The target is an antibiotic biosynthesis monooxygenase from Bacteroidota.

Target sequence: MSLPKNNFYAVIFSSTKNDTLEGYAEMDEITMNLAKEQPGYLGYESVNHENKGIFISYWESMDAIENWRKNATHQMAKSNAKNWYKRYLSQICLVESSHLFEKE

Starting nanobody, numbered sequentially along the chain: QVQLQESGGGLVQPGGSLRLSCAASGRTLSDYDMSWFRQAPGKEREFVAVALASDGRTFYADSVQGRFTVSRDDAKNTVYLQMNSLKPEDTAVYYCAILQMIDTRYFVDYWGQGTQVTVSA

A model of the two together, with the target as the first chain:
């Protein structure tokens, strides 16, 4: 994953999941496979620990994020999201600077 | 209650073709992205293909790109997977799935019951 140093966007999805969930690995897989095909996609990071998860996607522009989100509004009125989550939070952040270290 | 029923699986020789169907009841598919997954024996379920509700674009796993085609017939509340040039490594139980998106993440809302595809001489 090669990100610009600044002036790109991060969408942070933080969640606490319900106690009984199946198929969670498949959810990460489908999101990753579709997001990487979207114009303006730069990459992602995700971590899960117990029932908590953080998923971060990186985008070149707000237009790219909005294009990716098109189905969310259409589907949310019919969504069963409360069956998956006790809570979730989504934040769109402008990345103003970056510092990368990689050990050889 | 939502139900997804796959059909069209079977035994086929390498190089052959099959067309899978997934009929839905209890929900109108035109509002949802629809996907196919597969699970080979001893392996985890993996993504195969998706057809978007919004504009009809389709996306495929690298392993099936160019050989499989997903399509939808919203009037019949059905999604299809045309599988051509089948290989033994395509042997799996194939599942259709209703997807939903919350903000920027996809989730599988419902899984179908699955249909077996076996590719062998």
């Amino acid at each position: 994953m090669s990100l610009p140093k600044n002036n790109f966007y991060a969408v942070i999805f933080s969640s606490t999941k319900n106690d009984t969930l199946e198929g969670y690995a498949e959810m990460d897989e489908i999101t990753m496979n579709l997001a990487k095909e979207q114009p303006g996609y730069l990459g992602y990071e995700s971590v899960n620990h117990e029932n908590k998860g953080i998923f971060i996607s990186y985008w070149e522009s707000m237009d790219a994020i909005e294009n990716w989100r098109k189905n969310a509004t259409h589907q949310m009125a019919k969504s069963n999201a409360k069956n998956w989550y006790k809570r979730y939070l989504s934040q769109i952040c402008l990345v103003e600077s970056s510092h990368l270290f990689e050990k050889e | 209650q939502v139900q997804l029923q796959e059909s069209g699986g079977g035994l086929v020789q390498p190089g052959g073709s099959l067309r899978l169907s997934c009929a839905a009841s209890g929900r109108t598919l035109s509002d949802y992205d629809m996907s196919w997954f597969r699970q080979a024996p001893g392996k985890e379920r993996e993504f195969v293909a998706v057809a978007l509700a919004s504009d009809g674009r389709t996306f495929y796993a690298d392993s099936v790109q160019g050989r499989f085609t997903v399509s939808r017939d919203d009037a019949k509340n059905t999604v299809y997977l045309q599988m051509n040039s089948l290989k033994p490594e395509d042997t799996a139980v194939y599942y259709c799935a209703i997807l939903q998106m919350i903000d920027t993440r996809y989730f599988v809302d419902y899984w179908g019951q699955g249909t077996q595809v076996t590719v062998s001489a």

Every structure and effect described here is a computed prediction, and none rests on a binding measurement.

## Mutant 1

The pair p.Tyr32Leu and p.Tyr106Gln appears to impair predicted binding relative to the template, the best design so far, here the starting nanobody. In the template, CDR1 Tyr32 touches target Lys78. CDR3 Tyr106 lies against target Ile30, Thr31, Leu34 and Trp68, with a backbone hydrogen bond to Thr31. The mutant cannot be placed reliably, perhaps because glutamine covers this largely nonpolar patch poorly.

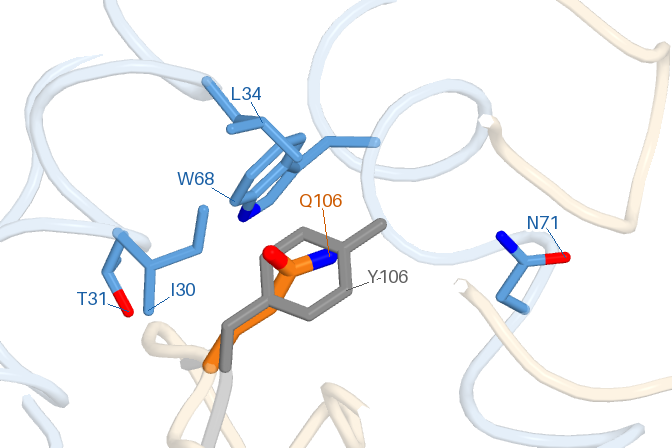
p.Tyr106Gln overlaid on the template's pose near target Ile30, Thr31, Leu34 and Trp68, with the old side chain gray, the new one orange and target residues blue. Only one of the repeated predictions is pictured each time, with dashes for its possible hydrogen bonds; the discussion ignores those that don't recur across predictions.

## Mutant 2

Our model suggests that p.Ile102Phe with p.Thr104Val hinders recognition of the target. In the template's CDR3, Ile102 fits among target Phe13, Ala81, Tyr85 and Tyr88, while Thr104 meets target Val11 and Trp68. No dependable complex emerges. Phenylalanine may crowd its aromatic neighbors, or threonine's hydroxyl may be missed.

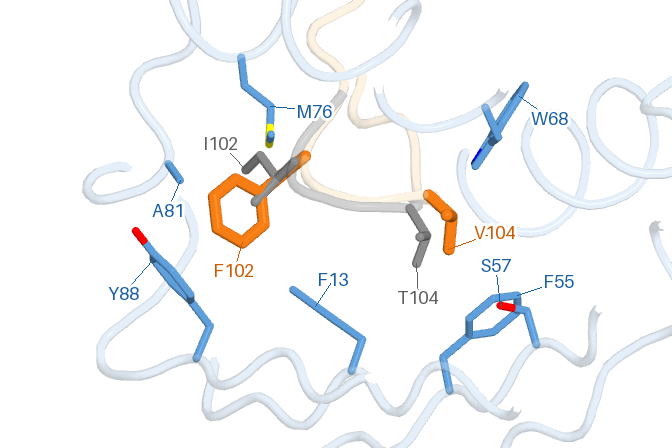
p.Ile102Phe and p.Thr104Val with target Phe13, Trp68, Ala81 and Tyr88.

## Mutant 3

At a first pass, p.Leu29Phe with p.Asp109Ser seems binding-neutral in the prediction. Binder position 29 makes no lasting contact with either side chain. In CDR3, Asp109 only grazes target Asn80, whereas Ser109 rests on target Trp84. Binder Gln100 gains a hydrogen bond to target Asn80, but the framework loses its salt bridge to target Glu26 and its hydrogen bond to target Glu29. Gains and losses may cancel, and the template stays.

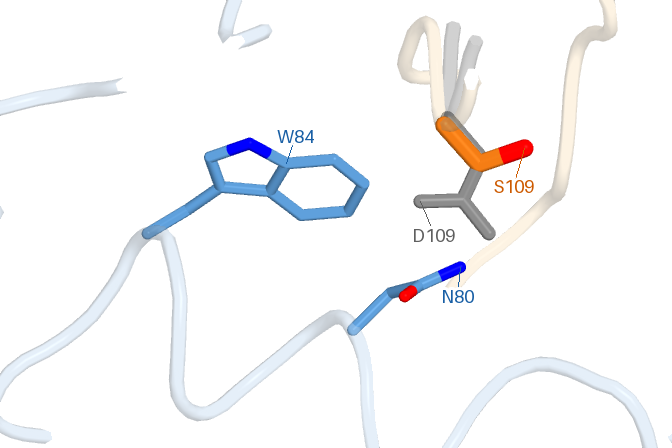
p.Asp109Ser with target Asn80 and Trp84.

## Mutant 4

The binder is modified through p.Tyr32Met and p.Tyr106Leu, and its predicted affinity falls. Both substitutions stay hydrophobic, yet the binding mode becomes uncertain. Leucine lacks the reach and flat face of binder Tyr106, so greasiness alone may not suffice between target Leu34 and Trp68. The loss of the binder's Tyr32 ring from target Lys78 could also contribute.

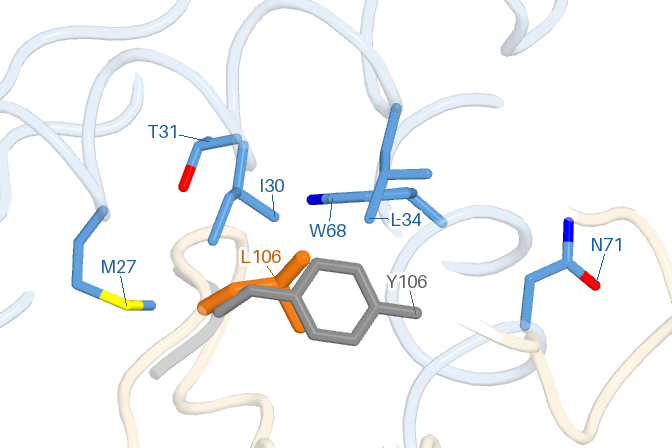
p.Tyr106Leu with target Ile30, Thr31, Leu34 and Trp68.

## Mutant 5

Combining p.Val50Ile and p.Gln100Arg appears to weaken predicted binding. In the template, CDR2 Val50 touches target Leu34, and CDR3 Gln100 hydrogen-bonds to target Ser79. The mutant has no trustworthy placement. A positive arginine near target Lys78 might be unfavorable, as might extra bulk at binder position 50.

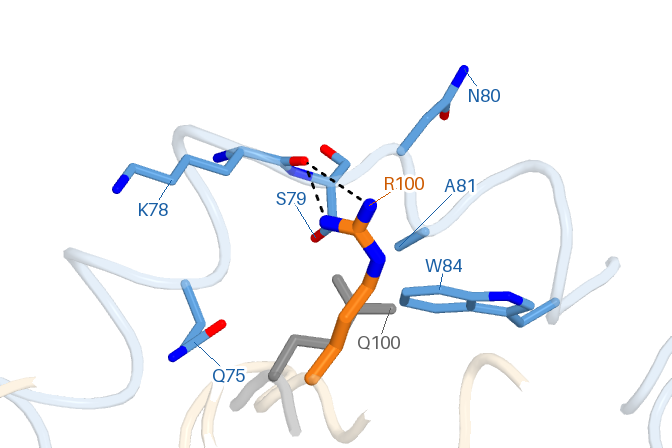
p.Gln100Arg with target Gln75, Lys78, Ser79 and Asn80.

## Mutant 6

Our model suggests that p.Arg105Gln with p.Asp109Ser enhances recognition. In CDR3, Gln105 keeps arginine's contacts with target Phe13 and Phe55 while giving up the salt bridge to target Asp28. Binder Ser109 again reaches target Trp84, and binder Met101 picks up target Asn71.

Since p.Asp109Ser brought no net gain in mutant 3, position 105 is the likelier source, though it is not isolated. Burying a neutral amide beside the target's rings may cost less than burying a charge. This mutant becomes the template.

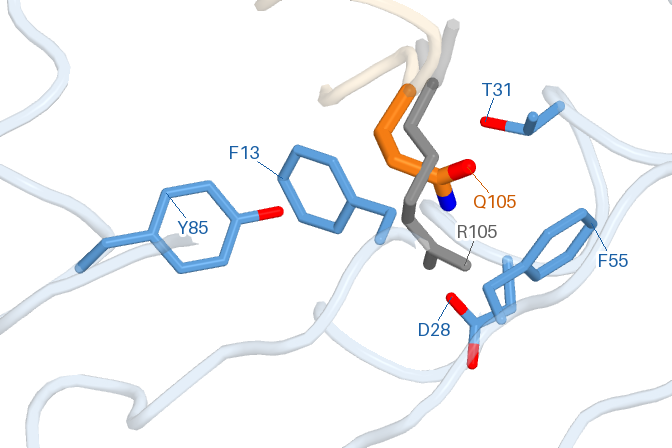
p.Arg105Gln with target Phe13, Asp28 and Phe55.

## Mutant 7

On a quick look, p.Val50Met with p.Thr104Val seems to hurt computed binding. Template Val50 sits against target Ile30 and Leu34, and template Thr104 against target Val11, Trp68 and Arg69. The mutant's pose is unresolved. Valine matches threonine's shape and could keep the backbone hydrogen bond to target Trp68, so the missing hydroxyl or the longer methionine may be responsible.

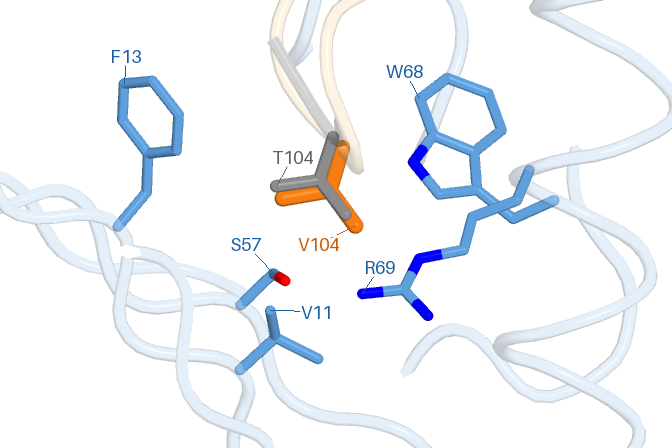
p.Thr104Val with target Val11, Trp68 and Arg69.

## Mutant 8

With p.Leu99Phe and p.Tyr106Arg, predicted affinity falls sharply. The template's CDR3 residues Leu99 and Tyr106 both contact target Ile30, and no convincing complex forms once they are replaced. A larger ring plus a charge is plausibly too much for this nonpolar helix face.

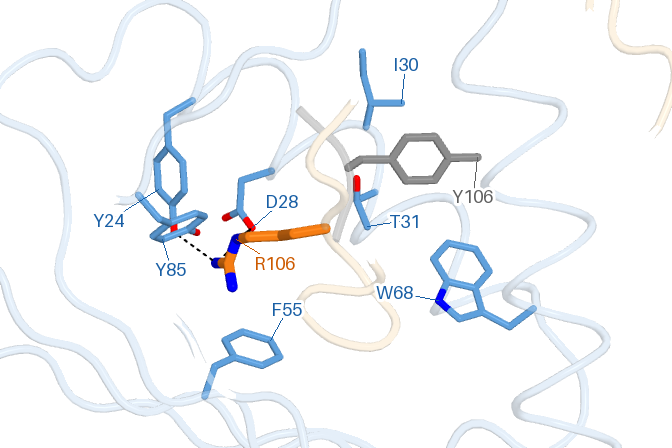
p.Tyr106Arg with target Ile30, Thr31 and Trp68.

## Mutant 9

Together, p.Met101Ile and p.Ile102Phe appear to impair modelled binding. Template Met101 extends along target Trp68, Asn71 and Ala72, while Ile102 meets target Ala81, Tyr85 and Tyr88. The new contacts cannot be read with confidence. Isoleucine branches next to the backbone and may fit less well than a flexible chain, and phenylalanine at 102 is again a suspect.

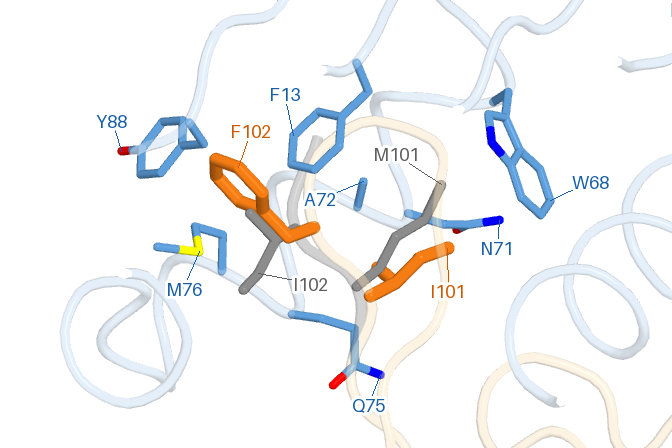
p.Met101Ile and p.Ile102Phe with target Trp68, Asn71, Ala72 and Tyr88.

## Mutant 10

Our model suggests that p.Asp31Asn with p.Gln105Trp greatly hinders recognition. Binder Asp31 merely brushes target Gln75, whereas binder Gln105 sits against target Phe13 and Phe55. The mutant finds no reliable pose. Tryptophan's bulk is the more plausible cause, since an aromatic patch need not have room for another ring.

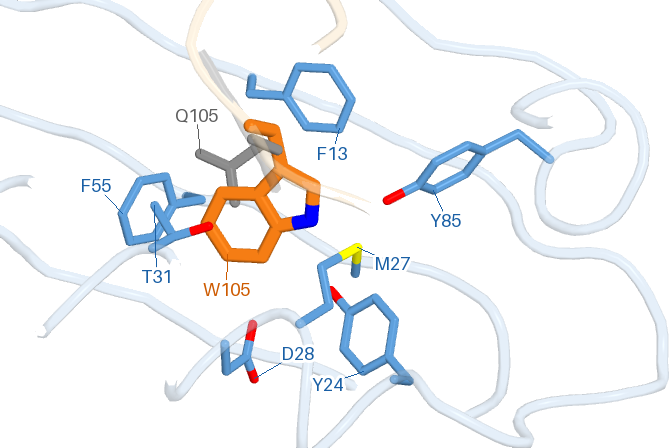
p.Gln105Trp with target Phe13, Asp28 and Phe55.

## Mutant 11

In brief, p.Met101Ile with p.Asp103Trp seems to hurt predicted binding badly. In the template's CDR3, Asp103 forms a salt bridge with target Arg69 and a hydrogen bond with target Ser90, beside target Phe13. Tryptophan removes the carboxylate and adds bulk, which may explain why no clear complex remains. Isoleucine at 101 could again share the blame.

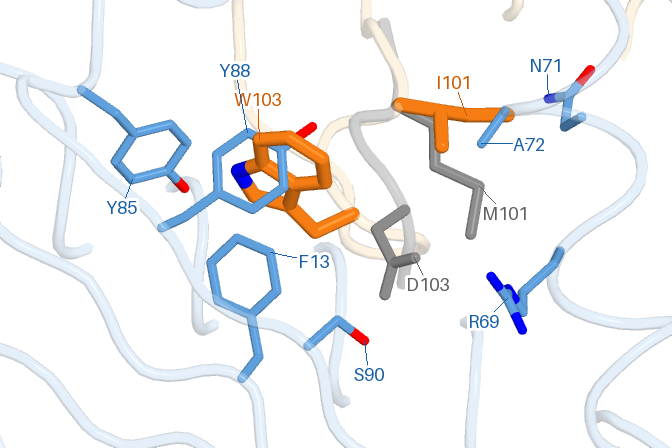
p.Asp103Trp and p.Met101Ile overlaid on the template's pose near target Phe13, Arg69, Ala72 and Ser90.

## Mutant 12

The binder takes on p.Gln100Glu and p.Phe107Leu, and its predicted affinity rises. In CDR3, Glu100 skims target Gln75, as glutamine did, and now also target Trp84. Leu107 keeps phenylalanine's contacts with target Met27 and Trp84. Binder Ile102 gains target Met76, while binder Met101 loses target Asn71. These small shifts do not clearly explain the gain. Both mutations pass into the new template.

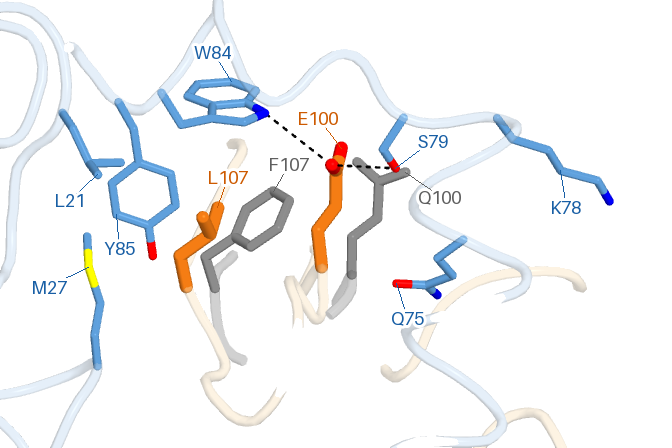
p.Phe107Leu and p.Gln100Glu with target Met27, Gln75 and Trp84.

## Mutant 13

The combination of p.Tyr32Arg and p.Tyr106Leu appears to impair predicted binding severely, leaving the pose undefined. Binder Tyr32 has only a glancing contact with target Gln75 in this template, while binder Tyr106 still bridges target Leu34 and Trp68. As in mutant 4, losing that bridging ring is the likelier cause.

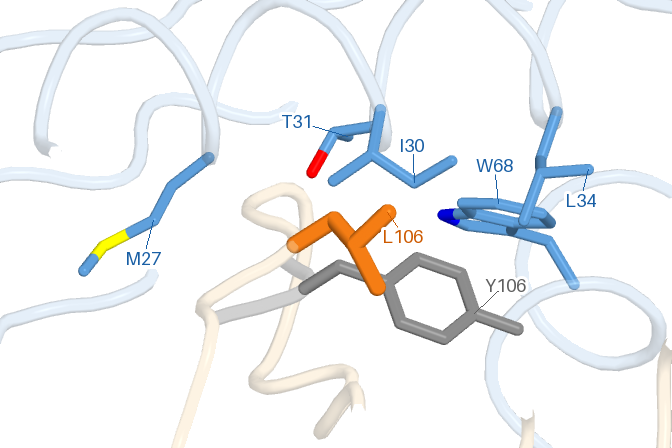
p.Tyr106Leu overlaid on the template's pose near target Ile30, Thr31, Leu34 and Trp68.

## Mutant 14

Our model suggests that p.Thr104Ile with p.Gln105Phe strongly hinders recognition. These neighboring binder positions face the target's strands, Thr104 at Val11 and Gln105 at Phe13 and Phe55. Both become larger and nonpolar, and no credible pose results. Together with mutants 7 and 10, this hints that modest polar side chains fit here better than hydrophobic ones.

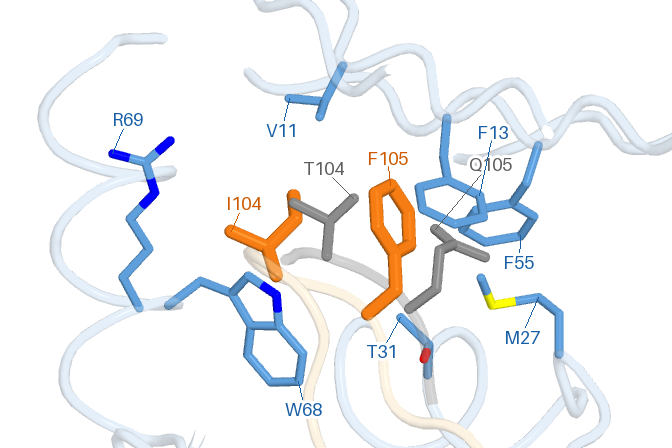
p.Thr104Ile and p.Gln105Phe with target Val11, Phe13, Phe55 and Trp68.

## Mutant 15

At a glance, p.Glu100Gly with p.Tyr106His seems very harmful to computed binding. The placement is too uncertain to assign contacts. Histidine retains a ring but is smaller and more polar than binder Tyr106, so it may cover target Ile30 and Leu34 poorly. Binder Glu100 has little contact to lose, though glycine could loosen CDR3.

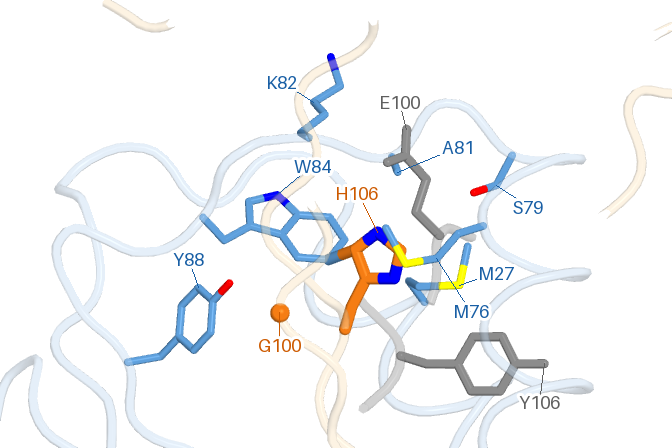
p.Tyr106His and p.Glu100Gly with target Met27, Met76, Ser79 and Trp84.

## Mutant 16

After p.Asp31Pro and p.Glu100Asp, predicted affinity drops steeply and the complex is poorly defined. Binder Asp31 and Glu100 both only graze target Gln75, so their contacts do not explain so large a loss. Proline may distort CDR1, or the shorter aspartate may unsettle CDR3.

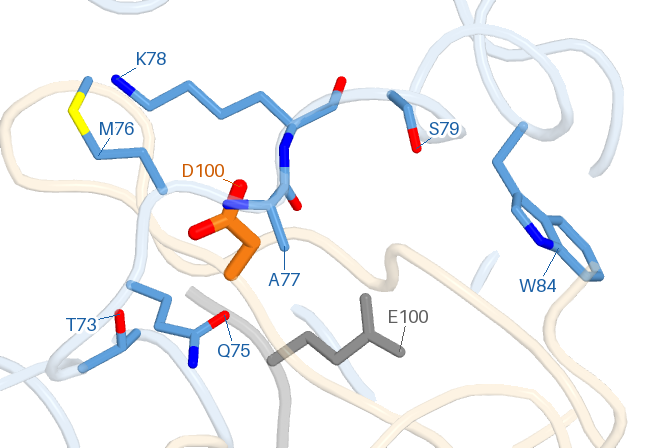
p.Glu100Asp with target Gln75, Met76, Ser79 and Trp84.

## Mutant 17

The pair p.Ser54Leu and p.Met101Lys appears to improve predicted binding greatly. In CDR2, Ser54 has no persistent contact, but Leu54 hydrogen-bonds through its backbone to target Thr73. Binder Lys101 preserves methionine's packing against target Trp68 and Ala72 and adds a hydrogen bond to the Trp68 backbone. Its own backbone pairs with those of target His74 and Met76. Binder Asp33 also engages target Thr73, and binder Val108 reaches target Met27.

Lysine offers an unbranched nonpolar stem with a hydrogen-bond donor at its tip. The new bonds suggest that the target's loop is held more firmly, although the two mutations cannot be credited separately. This mutant becomes the template.

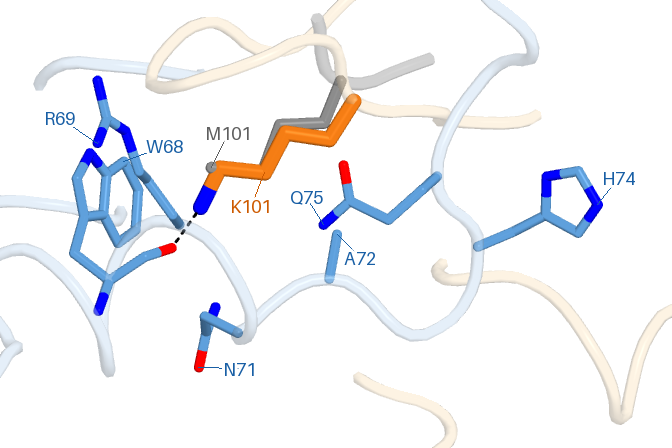
p.Met101Lys with target Trp68, Ala72 and His74.

## Mutant 18

Our model suggests that p.Tyr32Gly with p.Thr104Tyr severely hinders recognition. Template Tyr32 now rests on target His74, a contact that glycine has no side chain to make. Tyrosine at binder position 104 restores a hydroxyl missing from earlier substitutions, but is probably too large for the space by target Val11 and Trp68. No settled pose is found.

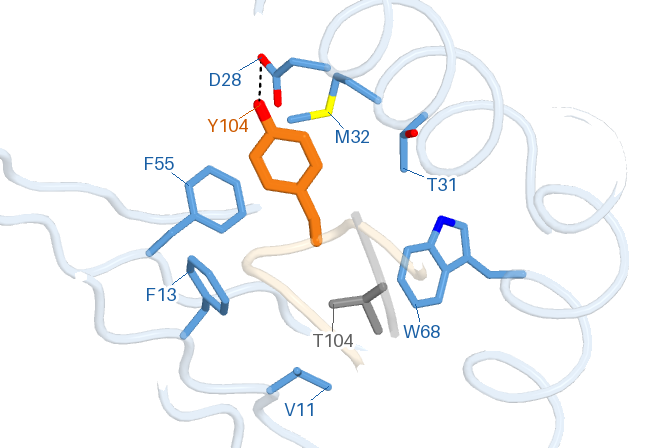
p.Thr104Tyr with target Val11, Phe13 and Trp68.

## Mutant 19

In short, p.Phe59Ala with p.Tyr106Asn seems to hurt predicted binding greatly. In CDR2, Phe59 covers target Leu34 and Glu37, whereas Ala59 hardly reaches target Asn33 and Glu37. Binder Asn106 keeps target Ile30 and the backbone bond to target Thr31, but loses tyrosine's packing against target Thr31, Leu34, Trp68 and Ala72 and its hydrogen bond to target Asn71.

The binder's Tyr32 and Asp33 also release the target's loop. New contacts, including a salt bridge from binder Asp31 to target Lys78, apparently cannot make up for removing both rings from target Leu34.

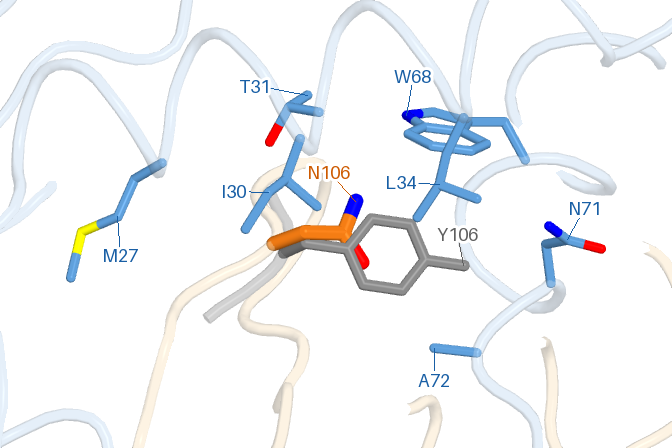
p.Tyr106Asn with target Ile30, Thr31, Leu34, Trp68 and Asn71.

## What the predictions favor

The best design overall is mutant 17, which carries p.Ser54Leu, p.Gln100Glu, p.Met101Lys, p.Arg105Gln, p.Phe107Leu and p.Asp109Ser. It is predicted to bind far better than the start, with a confidently modelled interface.

Final sequence: QVQLQESGGGLVQPGGSLRLSCAASGRTLSDYDMSWFRQAPGKEREFVAVALALDGRTFYADSVQGRFTVSRDDAKNTVYLQMNSLKPEDTAVYYCAILEKIDTQYLVSYWGQGTQVTVSA

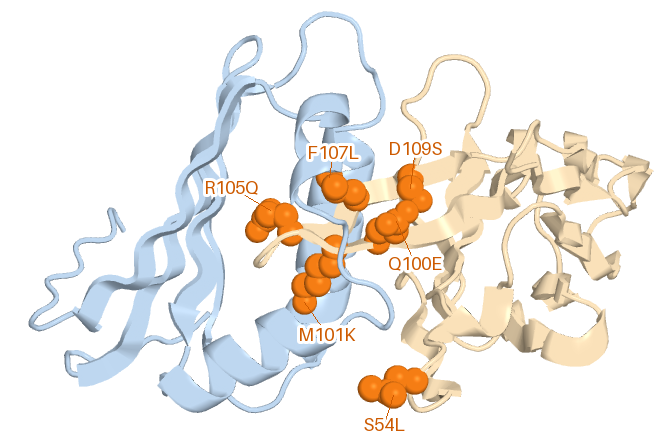
The whole final complex, with the target pale blue, the binder pale orange and side chains that differ from the start as orange spheres.

CDR3 carries most of the modelled interface. The predictions favor tyrosine at binder position 106, spanning target Ile30, Leu34 and Trp68, and lysine at 101, where both side chain and backbone make hydrogen bonds. They favor compact isoleucine at 102, aspartate at 103 for target Arg69 and Ser90, small polar threonine at 104, and neutral glutamine at 105 beside target Phe13 and Phe55. Leucine suffices at 107, and glutamate at 100 reaches target His74.

Around this core, binder Tyr32, Asp33 and Leu54 hold the target's Thr73–His74 loop, and binder Val50 and Phe59 cover target Leu34. The framework's Phe37, Arg45, Phe47 and Trp111, never varied, line the target helix from Glu26 to Asn33.

Because the mutations come in pairs, each warning is an inference. The predictions argue against replacing binder Tyr106, enlarging Val50, branching at 101, removing the hydroxyl at 104, and forcing aromatic rings into positions 102 to 105.